# Side-chain changes in an antibody Fv directed at a microsporidian elongation factor

The target was transcription elongation factor 1 homolog from Microsporidia.

Target sequence: MGRKKTLRSKLRTKKKKHALESRFNCPECSNENVVHCKVDRKINRGSAFCTVCGASFGCSVNNLTQPIDVYSNWIDSLTDK

Starting Fv, with heavy (HC) and light (LC) chains each numbered sequentially: VH: QVQLVQSGGEVKKPGASVKVSCKASGYTFTDHGISWVRQAPGQGLEWMGWIDSYSGETNYEQKFQGRVTMTTDTSTGTAYMELRSLTSDDTAVYYCARGPPILFAPNGGTSLMVWGQGTTVTVSS VL: DIQLTQSPDSLAVSLGERATINCKSSQSLFDSEDGKNYLAWYQQKPGQPPKLLIYWASTRFSGVPDRFSGSGSGTDFTLTISSLQAEDVAVYYCQQDYSSSATFGGGTKVDIK

Backbone model:
């Protein structure tokens, strides 16, 4: 028996395009291929998360936004520093 | 940088209520939930519950159901935990803590990466 | 509700020696959908909030020294400190987030012998 399902758990199980979407470099800790990105179009949110250092980014999305766009937005948010 | 800063310590009488605040900064408040964990003197960690900062949905540990209310104010990025009908058994340090984004940790955000400094609540007559 | 039982309650280990802490769960913490065990380990020193060491049973969090490792699957989990240092004197807690009640183990106090 798996763990209890919530609305957020259901959203997670819809993501079948595994490894390729989750393999970005972390702009904060510099580890390679540790940033994962998710998009939830039902609530119009996207999130990026580094599984090593915990750095994260969130943004609003539309029905055309892809996980890589969330990562690109994160990188863009850091470039004017 | 990500920080959780809690309100100051409080002394309460039995039967009173306490409301502890947890001011978040350095991240988008609605992307992460907030867990509340307490620790009585000389005792272990006790998970009290969690609030989804985006939806306001809460999950309370069964022993606190009916006595605890967790809320957020998204305009200030602040989470609150109110515990009612206090007894001496409620004397503890109360922590707020944050884990991964809700989309990655939907069950209340264990893997608690960021902790507040703790708020001491003392309940005595 | 998922119970976590830690053993031993306390442990004294000579400096530089291995410390081993066990955590047993009343039910499996393995999620077959993502292949992960939802078990974390924390270190807490007196007067400080806990610090995350390990999550998903074996993934070391950033900044945690290599001497800390987590292992196990299902119901039986272990935290190992391969060469105990003076700064490792602390209480260690396991925590599950398999259910919506993210309960903690009772803690294991580690001291230098």
């Amino acid at each position: 028996m798996g763990r209890k399902k919530t609305l957020r758990s259901k959203l997670r199980t819809k993501k079948k395009k595994h490894a390729l979407e989750s393999r970005f470099n972390c702009p904060e800790c510099s580890n390679e291929n540790v940033v994962h990105c998710k998009v939830d179009r039902k609530i119009n949110r996207g999130s990026a998360f580094c599984t090593v250092c915990g750095a994260s980014f969130g943004c609003s999305v539309n029905n055309l936004t892809q996980p890589i766009d969330v990562y690109s937005n994160w990188i863009d948010s850091l470039t004017d520093k | 940088q990500v920080q959780l800063v809690q309100s100051g310590g409080e002394v309460k009488k039995p039967g009173a209520s306490v409301k502890v605040s947890c001011k978040a900064s350095g991240y988008t408040f609605t992307d992460h939930g907030i867990s509340w964990v307490r620790q009585a003197p000389g005792q272990g960690l006790e998970w009290m519950g969690w609030i989804d900062s985006y939806s306001g949905e809460t999950n309370y540990e069964q022993k606190f159901q009916g006595r605890v209310t967790m809320t957020t104010d998204t305009s200030t990025g602040t989470a609150y935990m109110e515990l009612r009908s206090l007894t001496s058994d409620d004397t503890a340090v109360y922590y707020c803590a944050r884990g991964p984004p809700i989309l990655f940790a939907p069950n209340g955000g264990t893997s608690l990466m960021v902790w507040g400094q703790g708020t001491t609540v003392t309940v005595s007559s | 509700d998922i119970q976590l039982t830690q053993s031993p309650d306390s442990l004294a280990v000579s400096l530089g020696e291995r410390a081993t802490i066990n955590c047993k769960s009343s039910q499996s913490l393995f999620d077959s959908e993502d292949g992960k065990n939802y078990l974390a380990w924390y270190q807490q020193k007196p007067g400080q909030p806990p610090k995350l060491l390990i999550y998903w049973a074996s993934t070391r969090f950033s900044g945690v020294p290599d001497r800390f490792s987590g292992s196990g699957s299902g119901t039986d989990f272990t935290l190992t400190i391969s060469s105990l240092q003076a700064e490792d004197v602390a209480v260690y807690y396991c925590q599950q987030d398999y259910s919506s009640s993210a309960t903690f183990g009772g803690g294991t106090k580690v001291d230098i012998k």

All structures, and all judgments of whether a change strengthened, weakened or preserved binding, were computed rather than measured.

## CDR-H3

The first variant carried HC F104N. In the starting design, the initial incumbent, this CDR-H3 phenylalanine lay against target strand residues H36, C37, K38, S47 and F49. When the change was modeled, the complex was destabilized. The asparagine hydrogen-bonded to target S47 and the H36 backbone but kept only F49 as a packing partner, and the binder moved, losing contacts at HC D31 and Y54. Two polar bonds apparently could not replace a broad aromatic surface.

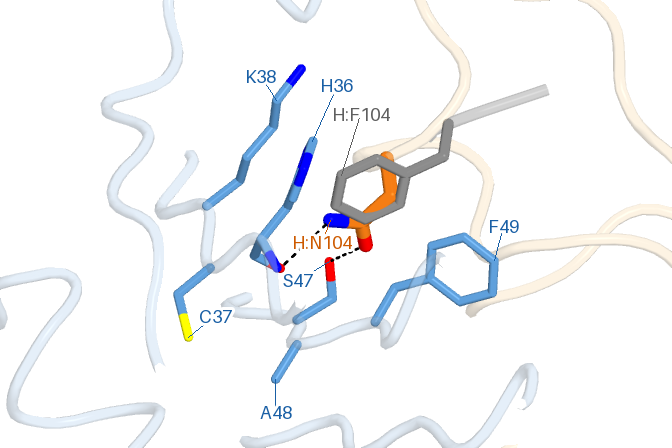
HC F104N beside target H36, S47 and F49, with the old side chain in gray, the new one in orange and target residues in blue. These views use one predicted model apiece and draw its polar contacts as dashes; the text counts only contacts that most of the models share.

HC P106I+N107Y+M113L altered the same loop, where HC P106 grazed target R12, HC N107 had no stable partner and HC M113 rested on target F49. Placed in the incumbent, the set shifted predicted binding unfavorably. No reliable binding arrangement emerged, so no single change could be blamed.

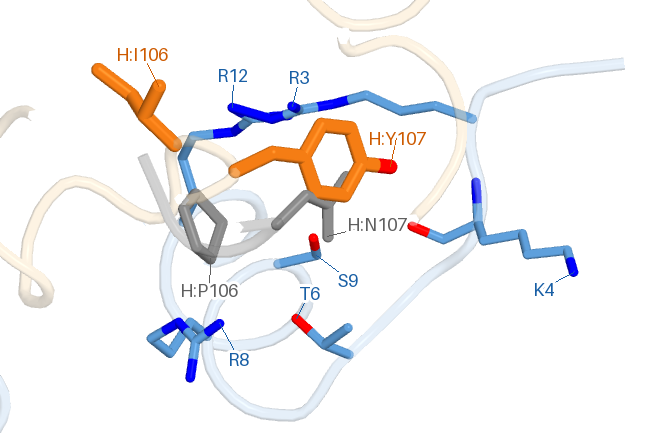
HC P106I and N107Y overlaid on the incumbent's pose, near target R3, K4 and R12.

## CDR-H1 and neighboring CDR-H3 positions

HC D31Y replaced a CDR-H1 aspartate that formed a salt bridge with target R45, touched target G58 and hydrogen-bonded to its backbone. Scoring suggested better binding, and the variant became the incumbent. In an adjusted pose, the tyrosine lay across target R45, G58 and C59 and hydrogen-bonded to the C59 backbone, while the HC T30 backbone gained a bond to target R45. An arginine and a glycine can both offer flat surfaces to a ring, and covering them probably outweighed an exposed salt bridge.

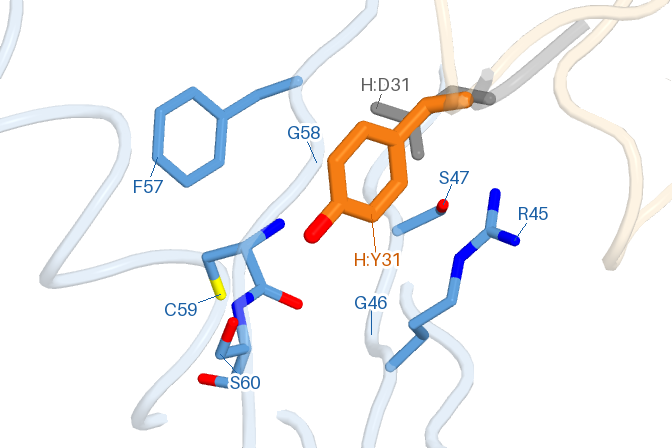
HC D31Y with target R45, G58 and C59.

HC Y31Q then exchanged that ring, seated on target R45, G58 and C59, for a flexible amide. When this was modeled, the complex was greatly destabilized. The glutamine still met target R45 and G58 and hydrogen-bonded to S47, but the binder shifted, losing target C59 and the bond from HC T30. The tyrosine's shape and reach seemed to matter more than hydrogen bonding alone.

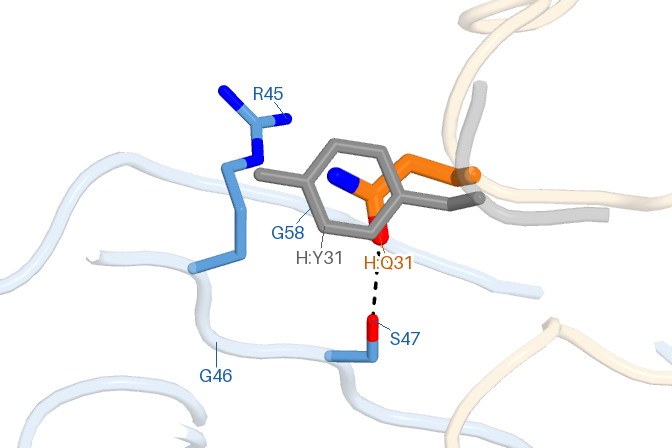
HC Y31Q near target R45, S47 and G58, with the previous binder overlaid on the new pose.

The next variant was HC R98T+F104D+M113Y, all in CDR-H3. HC R98 only brushed target G54 and S56, HC F104 covered target H36–K38 and S47–F49, and HC M113 touched target F49 and G54. In the incumbent, these changes moved predicted binding sharply downward, and the Fv could not be placed with confidence. A charge on the patch formerly covered by phenylalanine was a plausible cause, though it was not isolated.

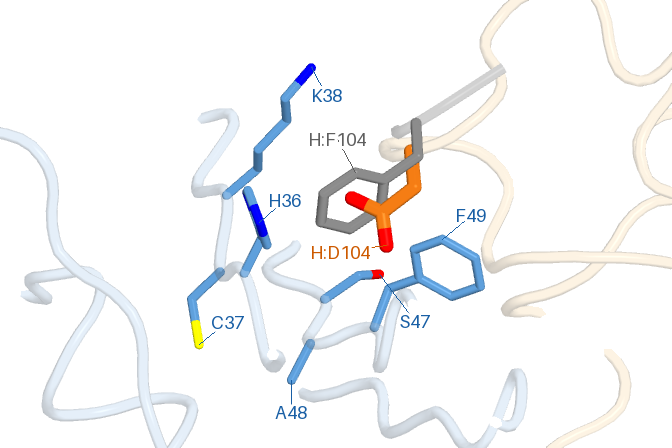
HC F104D overlaid on the incumbent's pose, among target H36, K38, S47 and F49.

HC Y31E+H32Y+L103T spanned both loops. It replaced the tyrosine over target R45, G58 and C59, a histidine hydrogen-bonded to target S56, and a leucine against target K38, D40, G46 and S47. Scoring suggested much poorer binding. The model gave no trustworthy complex, perhaps because three contact sites were disturbed together.

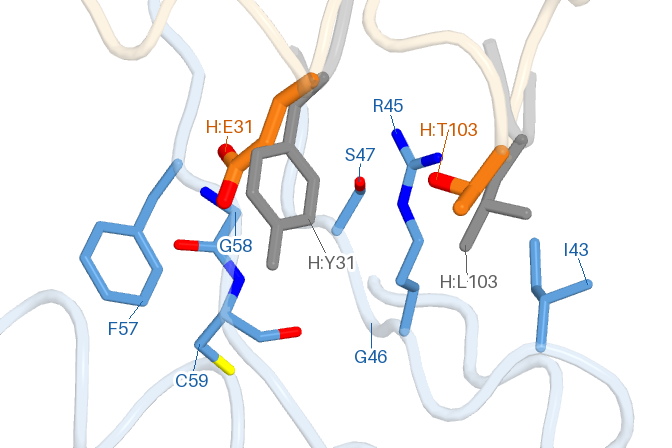
HC Y31E and L103T overlaid on the incumbent's pose, near target R45, S47 and G58.

## The CDR-H2 edge, the other heavy-chain loops and the light chain

HC Y54F was combined with LC Y38Q+A102F. The CDR-H2 tyrosine touched target R45, whereas the LC positions, in CDR-L1 and CDR-L3, made no lasting contact. When the three were modeled, the complex was stabilized, and all were carried into the new incumbent. With the binder repositioned, HC F54 met target I43 as well as R45, and HC N107 reached target K4. LC Q38 only skimmed target M1, and LC F102 found no steady partner. A fully nonpolar ring may have suited the isoleucine, but the gain could not be assigned to one change.

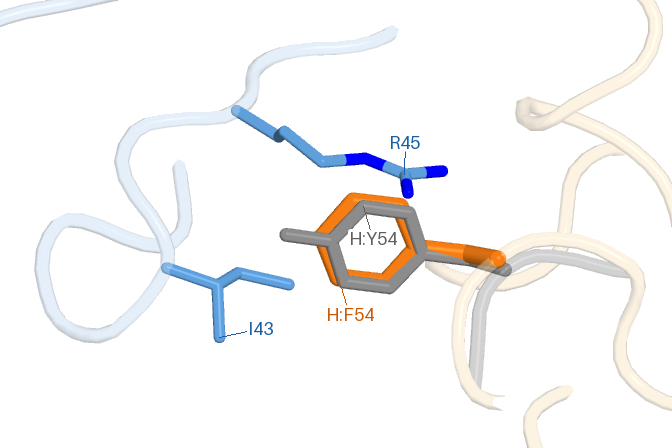
HC Y54F beside target I43 and R45, with the previous binder overlaid on the new pose.

HC Y31H+I102G was joined by LC D97T. HC Y31 still covered target R45, G58 and C59, HC I102 in CDR-H3 had no persistent contact, and LC D97 in CDR-L3 lightly touched the target's first three residues. Introduced into the incumbent, the set shifted predicted binding very unfavorably, leaving no dependable pose. The smaller ring or a loop loosened by glycine might have been responsible.

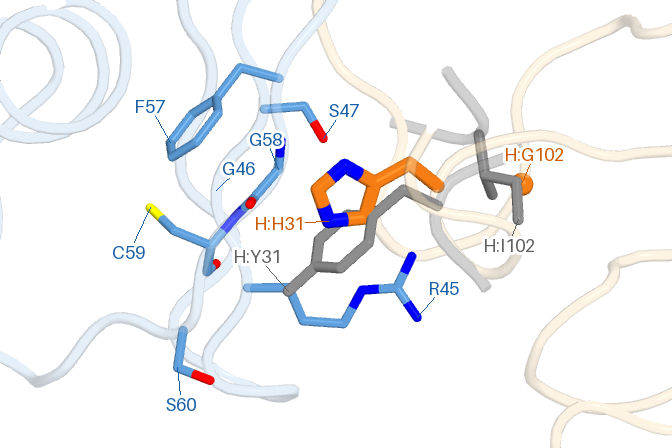
HC Y31H and I102G overlaid on the incumbent's pose, with target R45, G58 and C59.

LC Y55H altered a framework tyrosine beside CDR-L2 that hydrogen-bonded to the backbone of target T51. Scoring suggested better binding, and this variant became the incumbent. The histidine kept the bond and also pressed against that threonine, while LC F61 gained contact with target G54. The smaller polar ring probably let the LC settle more snugly on this target loop.

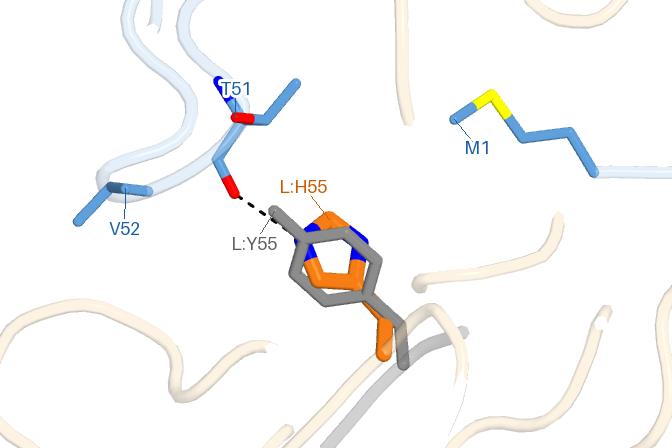
LC Y55H beside target T51 and V52.

## The heavy chain over the target's strands

HC F104L substituted an aliphatic side chain for the ring covering target H36–K38 and S47–F49. When it was modeled, the complex was destabilized. The leucine retained every partner except target C37, and a shift of the binder brought HC L103 against target R45. Since asparagine had also fared worse, the site appeared to prefer a large, flat ring, with hydrophobicity alone being insufficient.

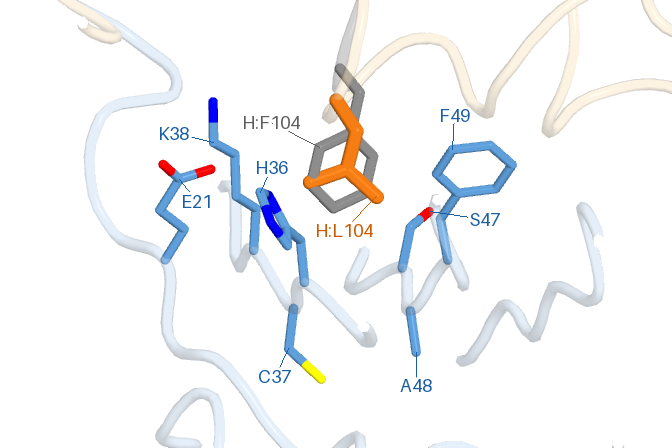
HC F104L among target H36, C37, K38 and F49, with the previous binder overlaid on the new pose.

HC Y31P+F104T, together with LC F102I, replaced the rings over target R45, G58 and C59 and over the patch around target F49, along with one that had no consistent contact. Placed in the incumbent, the combination lowered predicted binding steeply. No credible arrangement was found. The result agreed with earlier losses at both HC positions without separating their effects.

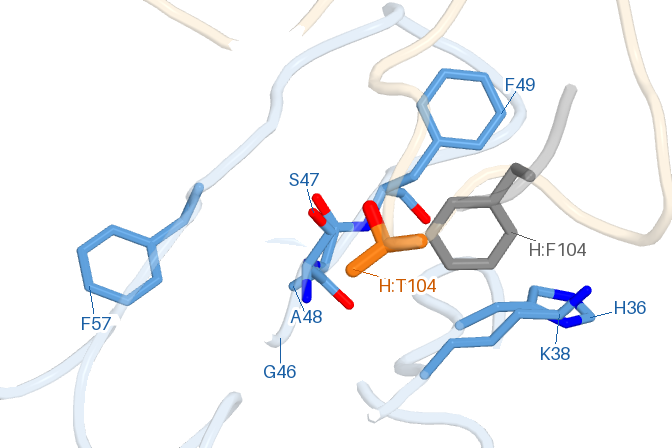
HC F104T overlaid on the incumbent's pose, near target H36, K38, S47 and F49.

HC Y31G removed altogether the side chain lying on target R45, G58 and C59. Scoring suggested far poorer binding. The glycine scarcely reached target R45, and the binder moved. Although HC L103 gained that arginine, HC F54 lost its contact with target I43, HC P101 with target S47, and LC H55 its packing against target T51. The tyrosine thus seemed to steady the whole interface.

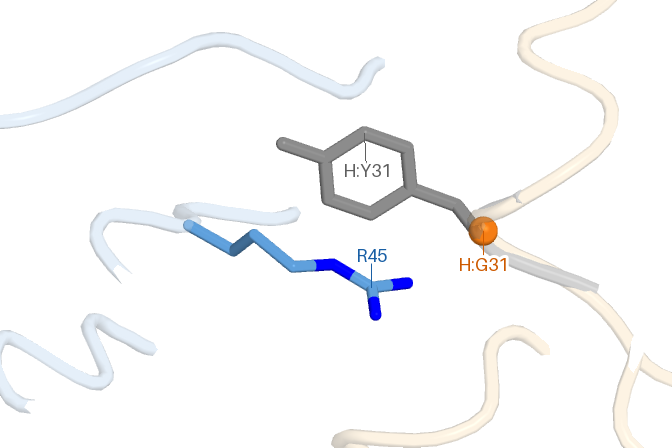
HC Y31G and target R45, with the previous binder overlaid on the new pose.

HC L103F enlarged a leucine that sat against target K38, D40, G46 and S47 and hydrogen-bonded to K38 through its own backbone. When this was modeled, the complex was strongly destabilized. The phenylalanine kept all those contacts and added target I43 and R45, yet the binder was displaced, parting HC P101 from target S47 and loosening LC S62 against target V52. The extra bulk probably gained local contact at the expense of the overall fit.

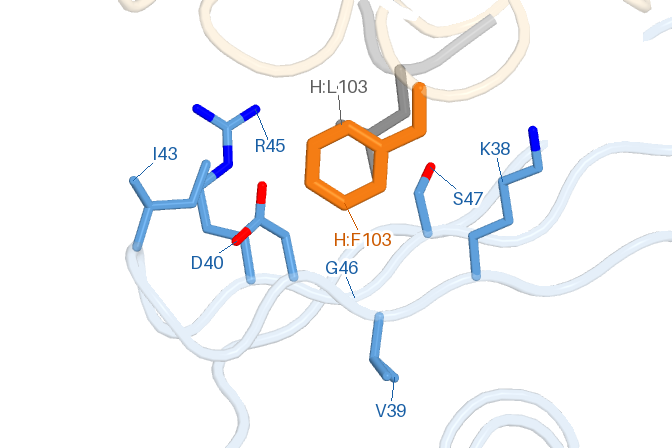
HC L103F among target K38, D40, I43, R45 and S47.

## CDR-L2 and CDR-H3

LC F61E put a charge in place of the CDR-L2 ring resting on target V52, C53 and G54. In the incumbent, it shifted predicted binding unfavorably. The pose changed, and the glutamate made only glancing contact with target T51 and V52. This uncharged loop presumably offered a carboxylate nothing to offset the lost hydrophobic cover.

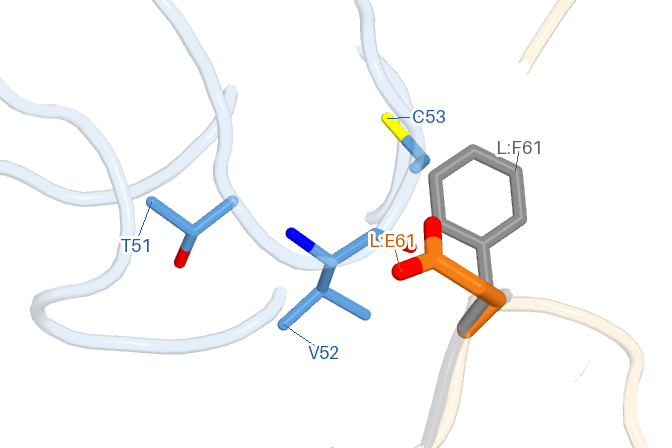
LC F61E near target T51, V52 and C53, with the previous binder overlaid on the new pose.

HC L103W introduced an indole where leucine met target K38, D40, G46 and S47. Scoring suggested much poorer binding, and the Fv could not be reliably positioned. Taken with the phenylalanine result, this implied that the site had little room for an aromatic ring.

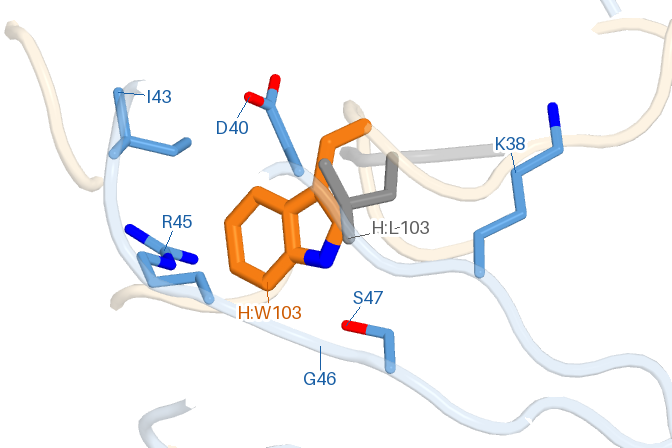
HC L103W overlaid on the incumbent's pose, among target K38, D40, R45 and S47.

## What the target favored

The best design carried HC D31Y+Y54F and LC Y38Q+Y55H+A102F. It was predicted to bind far better than the start, with a confidently modeled interface.

Final sequence: VH: QVQLVQSGGEVKKPGASVKVSCKASGYTFTYHGISWVRQAPGQGLEWMGWIDSFSGETNYEQKFQGRVTMTTDTSTGTAYMELRSLTSDDTAVYYCARGPPILFAPNGGTSLMVWGQGTTVTVSS VL: DIQLTQSPDSLAVSLGERATINCKSSQSLFDSEDGKNQLAWYQQKPGQPPKLLIHWASTRFSGVPDRFSGSGSGTDFTLTISSLQAEDVAVYYCQQDYSSSFTFGGGTKVDIK

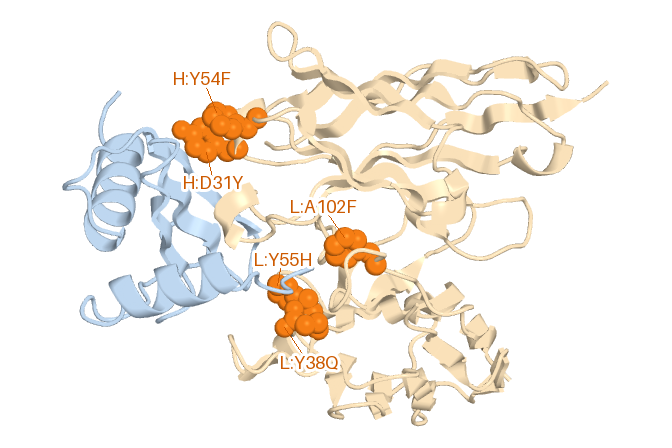
The final complex, with the target in pale blue, the binder in pale orange and side chains that differ from the start as orange spheres.

The predictions favored aromatic cover at three sites: tyrosine at HC 31 across target R45, G58 and C59, phenylalanine at HC 104 over target H36–K38 and S47–F49, and phenylalanine at LC 61 on target V52–G54. They preferred a compact leucine at HC 103, beside target K38 and D40, and histidine to tyrosine at LC 55, against target T51. Phenylalanine at HC 54 was compatible with target I43 and R45, although its benefit was never isolated.

Around these positions, HC P100, P101 and M113 enclosed target F49, HC T30 and H32 hydrogen-bonded to target R45 and S56, and LC W56 and S62 held the target's T51–C53 loop. None of these was varied alone.

The predictions argued against smaller or charged replacements for the three principal rings, even where they offered a hydrogen bond or salt bridge, and against aromatic bulk at HC 103. Added contacts appeared to be of little use when they unseated the rest of the binder.